Minibinder design against an Acetobacter malorum cyclic nucleotide-binding domain-containing protein

Target sequence: MFSALRLFDGVSKREKRVLLSSVKKTMFAPGVILFKKNDKPKNLWIVFDGIIHLRSPHPEKKENITVMSMITGDFLLPAAVVTRQPYLLEAYCASAATMLQIDANIIDVLCSLHSSFAAEAQ

Starting binder sequence: PGPEELERDLERAARAVGRRLREKRAAAPAALRDPRLRAQLRRLGAAIERGDEAEVRRVLRTMSIRDLHLVASMQLNDVLPFVIEVLKERQ

The predicted pose of the binder on its target:
Amino acid sequence: MFSALRLFDGVSKREKRVLLSSVKKTMFAPGVILFKKNDKPKNLWIVFDGIIHLRSPHPEKKENITVMSMITGDFLLPAAVVTRQPYLLEAYCASAATMLQIDANIIDVLCSLHSSFAAEAQ
Amino acid sequence: PGPEELERDLERAARAVGRRLREKRAAAPAALRDPRLRAQLRRLGAAIERGDEAEVRRVLRTMSIRDLHLVASMQLNDVLPFVIEVLKERQ
């Protein structure tokens, strides 16, 4: 969380323009799974509109436990993206959702240029 | 949508992200006024730093469901697996 808040503060105005130009905006129907538990991150996901549940399957029940509800302006598990660690939760569209996605490789470049910020992200 | 419309959408999205982050920063001081939660968070941080997994679990098990979700919302890789584990125990 704290590290995700710092991602954009340390980025130059020129870098922010490049970052924004690489963002993809995509609409999803309710019920869509954006990523599953244990997937390797391919994108940094940001909620533009809608509600996303970050959830995990219960070992003894046939339902998921919603750990977090994410809304407009929230990043989805940004620490996993920065560290290239598998997702601990799946992302479920609890509503129709519009998402912004940034290729994780672009995030890697920004982290390499701002190494002190990457260390704080961990 | 044309290039200018996409550009405006992306600028609006960037402002929404900034607004949301400021909202979360503003809400954190209110939660941190609880002395018990502050003590629990200090214990949790220390346990994480030294890799004491048993202590991490002990601290998390003393927390309310609401506070467990608050900790989860920090989205920290070192803490999140334990929060998920404890939430599953409580369900």

All structures here were modeled, and every effect on binding is a prediction drawn from them, not a measurement.

Variant 1. R15E was predicted to bind better than the starting design. In the binder's first helix, R15 had made no consistent contact with the target, and the glutamate only grazed target L5. So little contact does not explain the gain, although reversing the charge may have suited an arginine-rich stretch of the helix. R15E was carried forward, and this design became the incumbent.

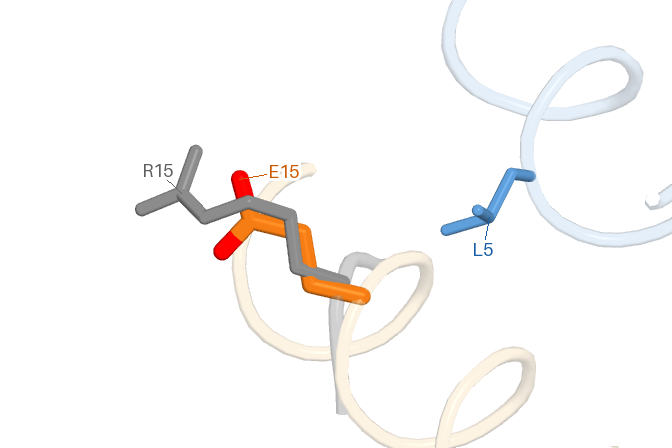
R15E near target L5, with the old binder overlaid on the new pose, the old side chain in gray, the new one in orange and target residues in blue. Throughout, dashed lines are the polar contacts of just the one model drawn; a bond that most other predictions lack is treated as absent in the text.

Variant 2. L21K underperformed the incumbent in silico. The leucine, also in the first helix, had lightly touched target A4 and E120. The lysine kept no regular contact, and the binder adopted a different pose. A hydrophobic side chain here may help to seat the helix even though it contributes little direct contact.

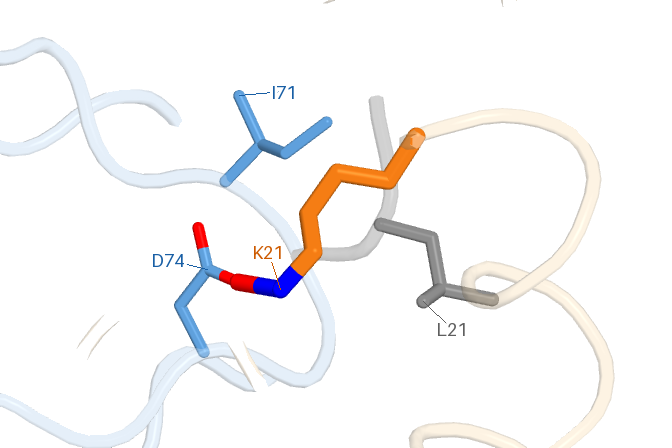
L21K with target I71 and D74, the old binder overlaid on the new pose.

Variant 3. The calculation disfavored A13H. The small first-helix alanine had just reached target F48 and L100, whereas the histidine packed against F48. Binder D9 and R12 lost their own contacts with that ring, and V17 traded target F75 for L5. Binder L10 picked up target M1, while binder R25 came near the like-charged target R6. The larger side chain probably crowded its neighbors off F48.

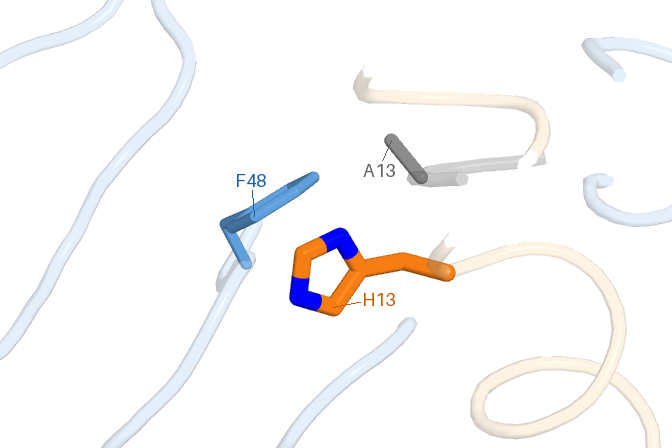
A13H beside target F48, the old binder overlaid on the new pose.

Variant 4. D9F was predicted to diminish binding. From the first helix, the aspartate had formed a salt bridge with target K25 and rested against both K25 and F48. Phenylalanine lay against target F48 and L100 but could not pair with the lysine. Farther along, binder V17 lost target F75 and binder R20 lost target G73. The hydrophobic contact apparently did not make up for the missing charge pair.

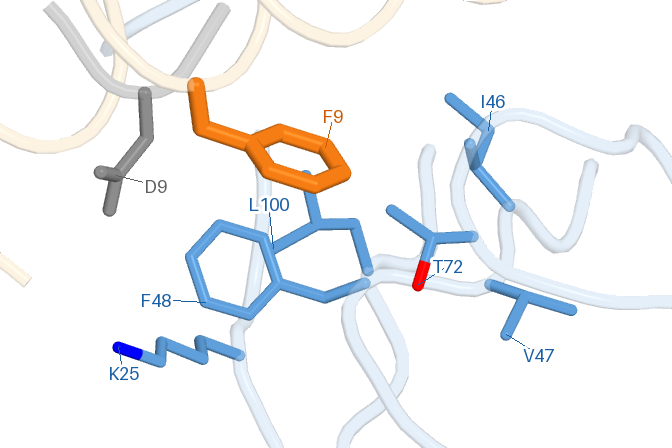
D9F among target K25, I46, V47, F48, T72 and L100.

Variant 5. A16Q was predicted to bind worse than the incumbent. This first-helix alanine had skimmed target T72 and G73, and the longer glutamine reached F48 instead. Binder V17 and R20 gained contacts with target L5 and T72, respectively, but D9 stopped packing against target K25 and F48, and R12 also left F48. As at position 13, added bulk seems to have displaced existing contacts.

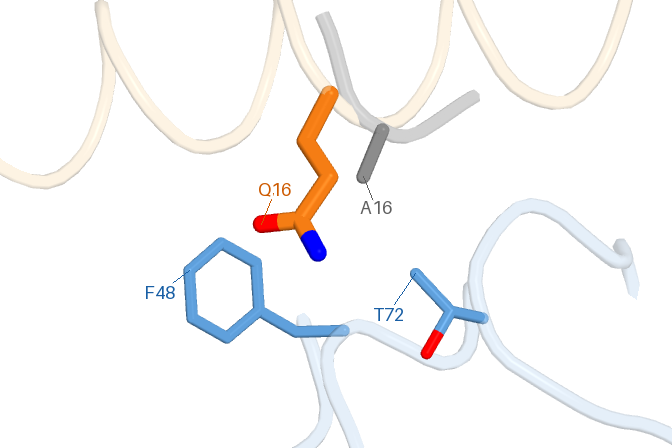
A16Q with target F48 and T72, the old binder overlaid on the new pose.

Variant 6. V56I left predicted binding essentially unchanged. The position lies in the binder's third helix, where neither valine nor isoleucine made lasting contact with the target. A conservative replacement away from the interface was evidently tolerated, but it was not carried forward.

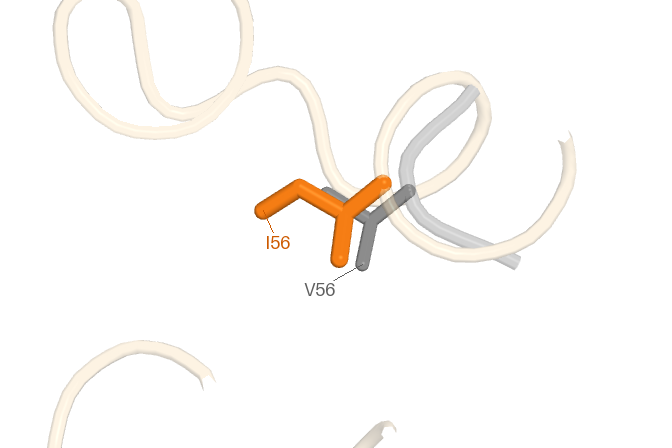
V56I, with no target residue close enough to be drawn.

Variant 7. E7W was strongly disfavored by the calculation. Near the start of the first helix, the glutamate had made a salt bridge with target K16 and leaned on target L20. Tryptophan touched both residues but offered no negative charge. Binder A16 gained target T72, while V17 lost target F75, R20 lost target G73, and the salt bridge from binder K24 to target D74 broke. The result suggests that covering K16 is a poor substitute for pairing with its charge.

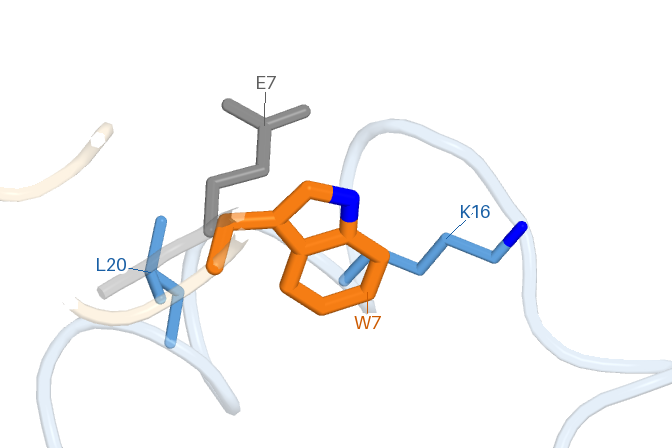
E7W against target K16 and L20.

Variant 8. R20F was predicted to bind far worse. The first-helix arginine had lain along I71, G73 and D74 in a target loop and formed a salt bridge with D74. Phenylalanine merely brushed D74. The neighboring bridge from binder K24 to D74 also disappeared, as did the contact of binder D9 with target F48. An uncharged ring appears ill suited to this acidic spot.

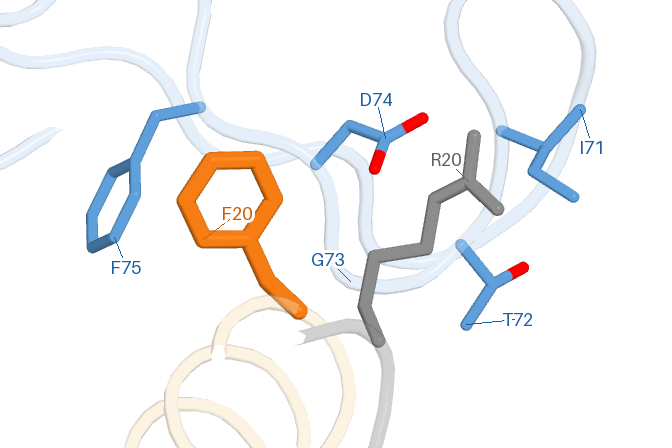
R20F beside target I71, T72, G73, D74 and F75.

Variant 9. R20T also fell far below the incumbent in silico. The short threonine touched target T72 in place of the arginine's contacts with I71, G73 and D74. Binder K24 and I84 picked up target I71 and V67, respectively, but binder D9 lost target F48 and K25, salt bridge included. With large and small neutral residues both faring poorly, the arginine's charge and reach probably mattered more than bulk.

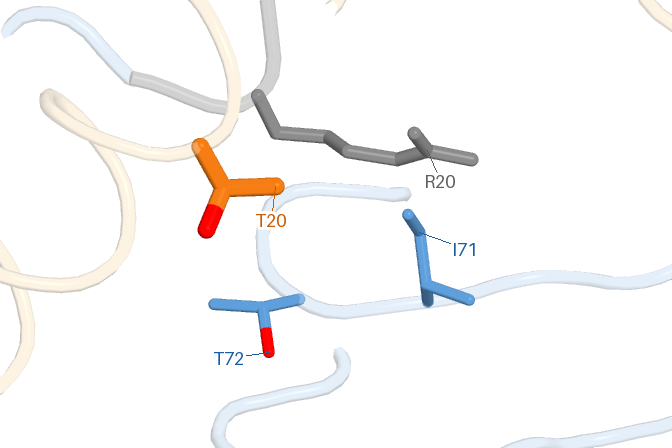
R20T with target I71 and T72, the old binder overlaid on the new pose.

Variant 10. L80Y was predicted to diminish binding sharply. In the binder's fifth helix, the leucine had nestled against target M68 and L88. With tyrosine, the binder could not be placed reliably on the target, so no new contacts could be read. The larger ring and its polar hydroxyl may not fit this hydrophobic patch.

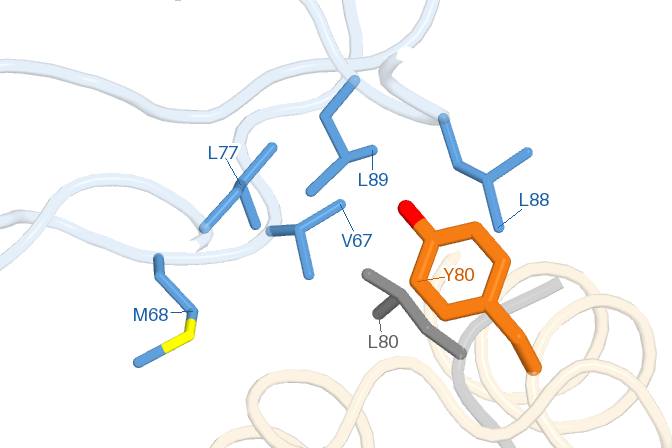
L80Y with target V67, M68, L77, L88 and L89.

Variant 11. D9Y underperformed by a wide margin in silico. Tyrosine packed against target K25 and hydrogen-bonded to it, but the aspartate's salt bridge and F48 contact were gone. Binder I84 gained target V67, while binder R12, V17 and R20 lost target F48, F75 and G73, respectively. Both aromatic replacements at position 9 thus pointed to a preference for a small acidic residue, though the contacts did not make clear why tyrosine cost more.

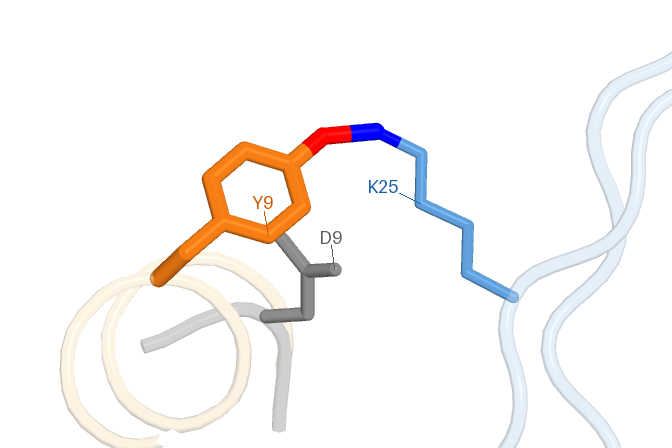
D9Y beside target K25, the old binder overlaid on the new pose.

Variant 12. The calculation heavily disfavored E11G. Like E7, this first-helix glutamate had formed a salt bridge with target K16. Glycine made only glancing contact with target M1, and binder L10 came away from target L20. Both the lost charge pair and glycine's tendency to loosen a helix could have contributed, and this variant did not separate them.

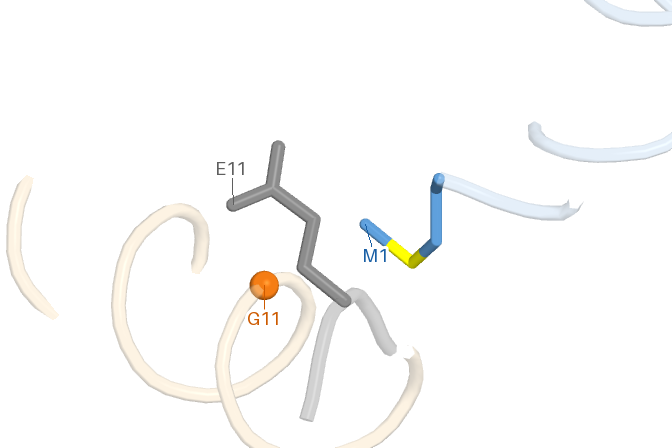
E11G near target M1, the old binder overlaid on the new pose.

Variant 13. Q75F was predicted to weaken binding. From a binder loop, the glutamine had hydrogen-bonded to the backbone of target F75 and L77 and touched M68 and P78. Phenylalanine, whose side chain lacks those hydrogen-bonding groups, held no stable contact. Binder L76 gained target A79, but binder L80 lost target M68. Despite its hydrophobic surroundings, this site seems to need a polar partner for the target backbone.

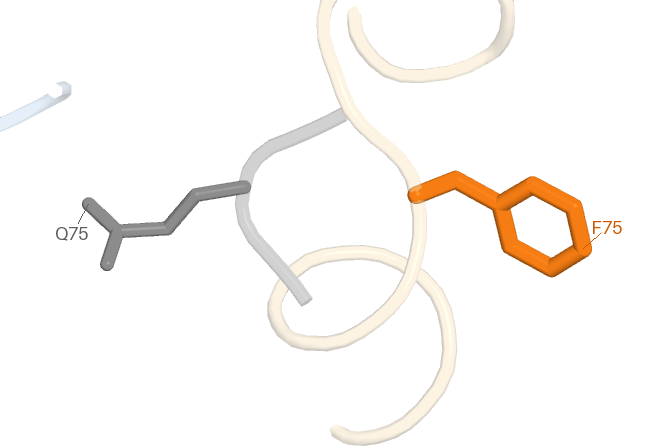
Q75F, with the old binder overlaid on the new pose and no target residue close enough to be drawn.

Variant 14. R25H was predicted to bind much worse than the incumbent. Late in the first helix, the arginine had only fringe contacts with target M1 and F2, and the histidine had no persistent ones. These small differences do not account for so large a drop. Histidine's weaker preference for a helix is one possible cause.

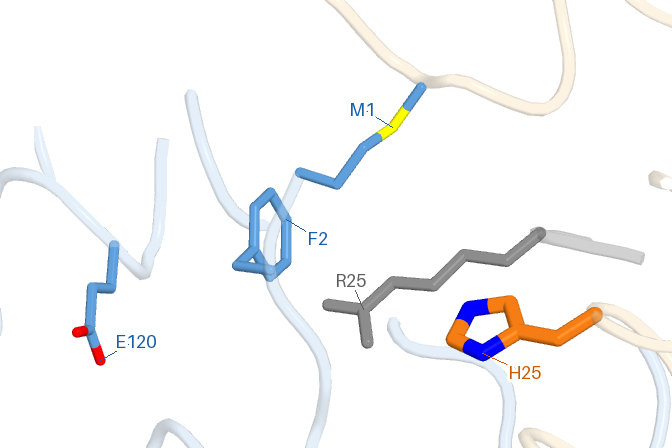
R25H near target M1, F2 and E120.

Variant 15. R20K underperformed in silico, though less severely than the other replacements at this position. Lysine kept the positive charge but settled against target T72, without the arginine's salt bridge to D74 or its contacts with I71 and G73. Binder D9 and R12 lost target F48, and V17 lost target F75. Charge alone appears insufficient, and arginine's longer reach and broad guanidinium group probably suit this loop better.

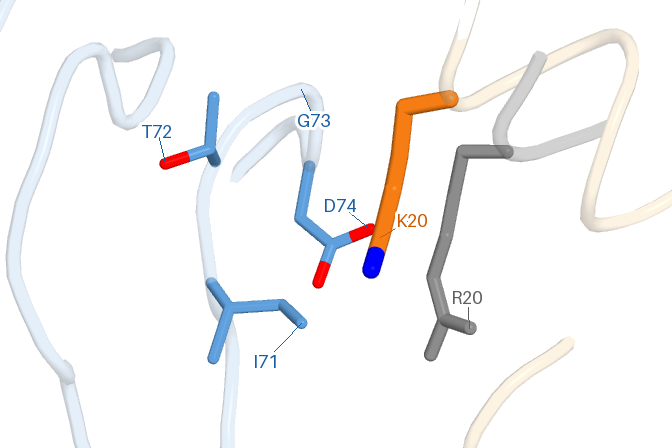
R20K beside target I71, T72, G73 and D74.

Variant 16. P29A was predicted to boost binding substantially. Neither proline nor alanine at this position, at the end of the first helix, was in regular contact with the target. Elsewhere, binder A16 came to rest against target T72, and binder Q91 against target H58. The effect was presumably indirect: alanine restores a backbone hydrogen-bond donor and may let the helix settle more favorably. P29A was carried forward.

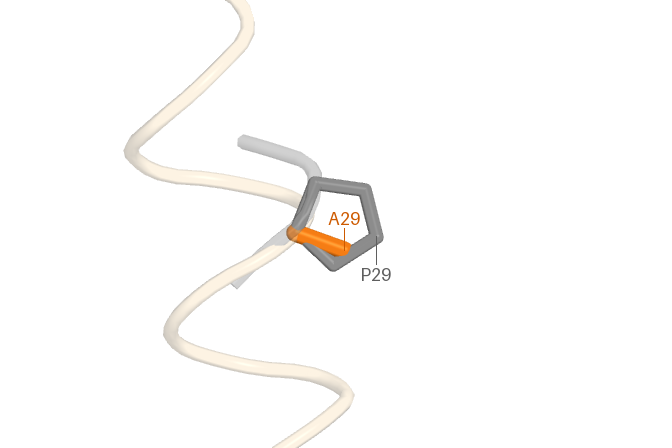
P29A, with no target residue close enough to be drawn.

The best design overall was R15E+P29A. It was predicted to bind far better than the starting design, and its interface was modeled with confidence.

Final binder sequence: PGPEELERDLERAAEAVGRRLREKRAAAAAALRDPRLRAQLRRLGAAIERGDEAEVRRVLRTMSIRDLHLVASMQLNDVLPFVIEVLKERQ

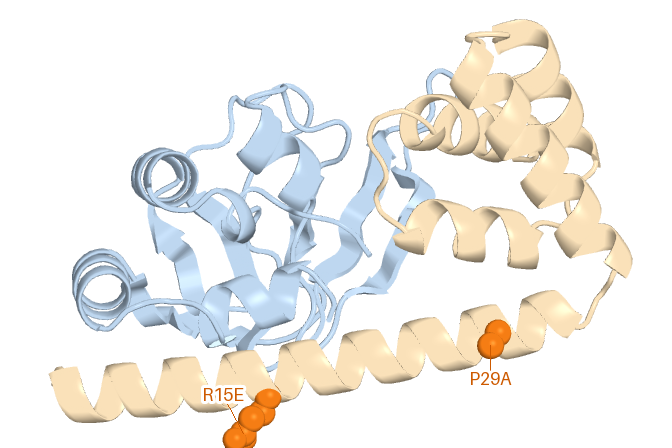
The final complex, with the target in pale blue, the binder in pale orange and the side chains changed by R15E+P29A as orange spheres.

For this target, the predictions favor a first helix with charges matched to the surface beneath it. That means acidic residues at binder positions 7 and 11 for target K16, aspartate at 9 for target K25, and arginine at 20 for target D74, supported by binder K24. They also favor small residues at 13 and 16, which leave room around target F48, and keeping binder L21 and R25. Binder L6, L10 and V17 supplied hydrophobic contact with target V23, L20 and F75, but were never varied.

In the binder's C-terminal region, the predictions favor glutamine at 75 for the target backbone and leucine at 80 for target M68 and L88. Binder P81, I84 and L87 extended that hydrophobic contact, while H69, N77, K88 and Q91 made hydrogen bonds. None of these was tested, including K88, which sat near the like-charged target K37.

The calculations argue against putting aromatic rings in place of salt-bridging or hydrogen-bonding residues, enlarging the side chain at 80 to tyrosine, or introducing glycine at 11. They favor leaving the established contacts intact and using glutamate at 15 and alanine at 29, two first-helix positions with little or no direct contact with the target.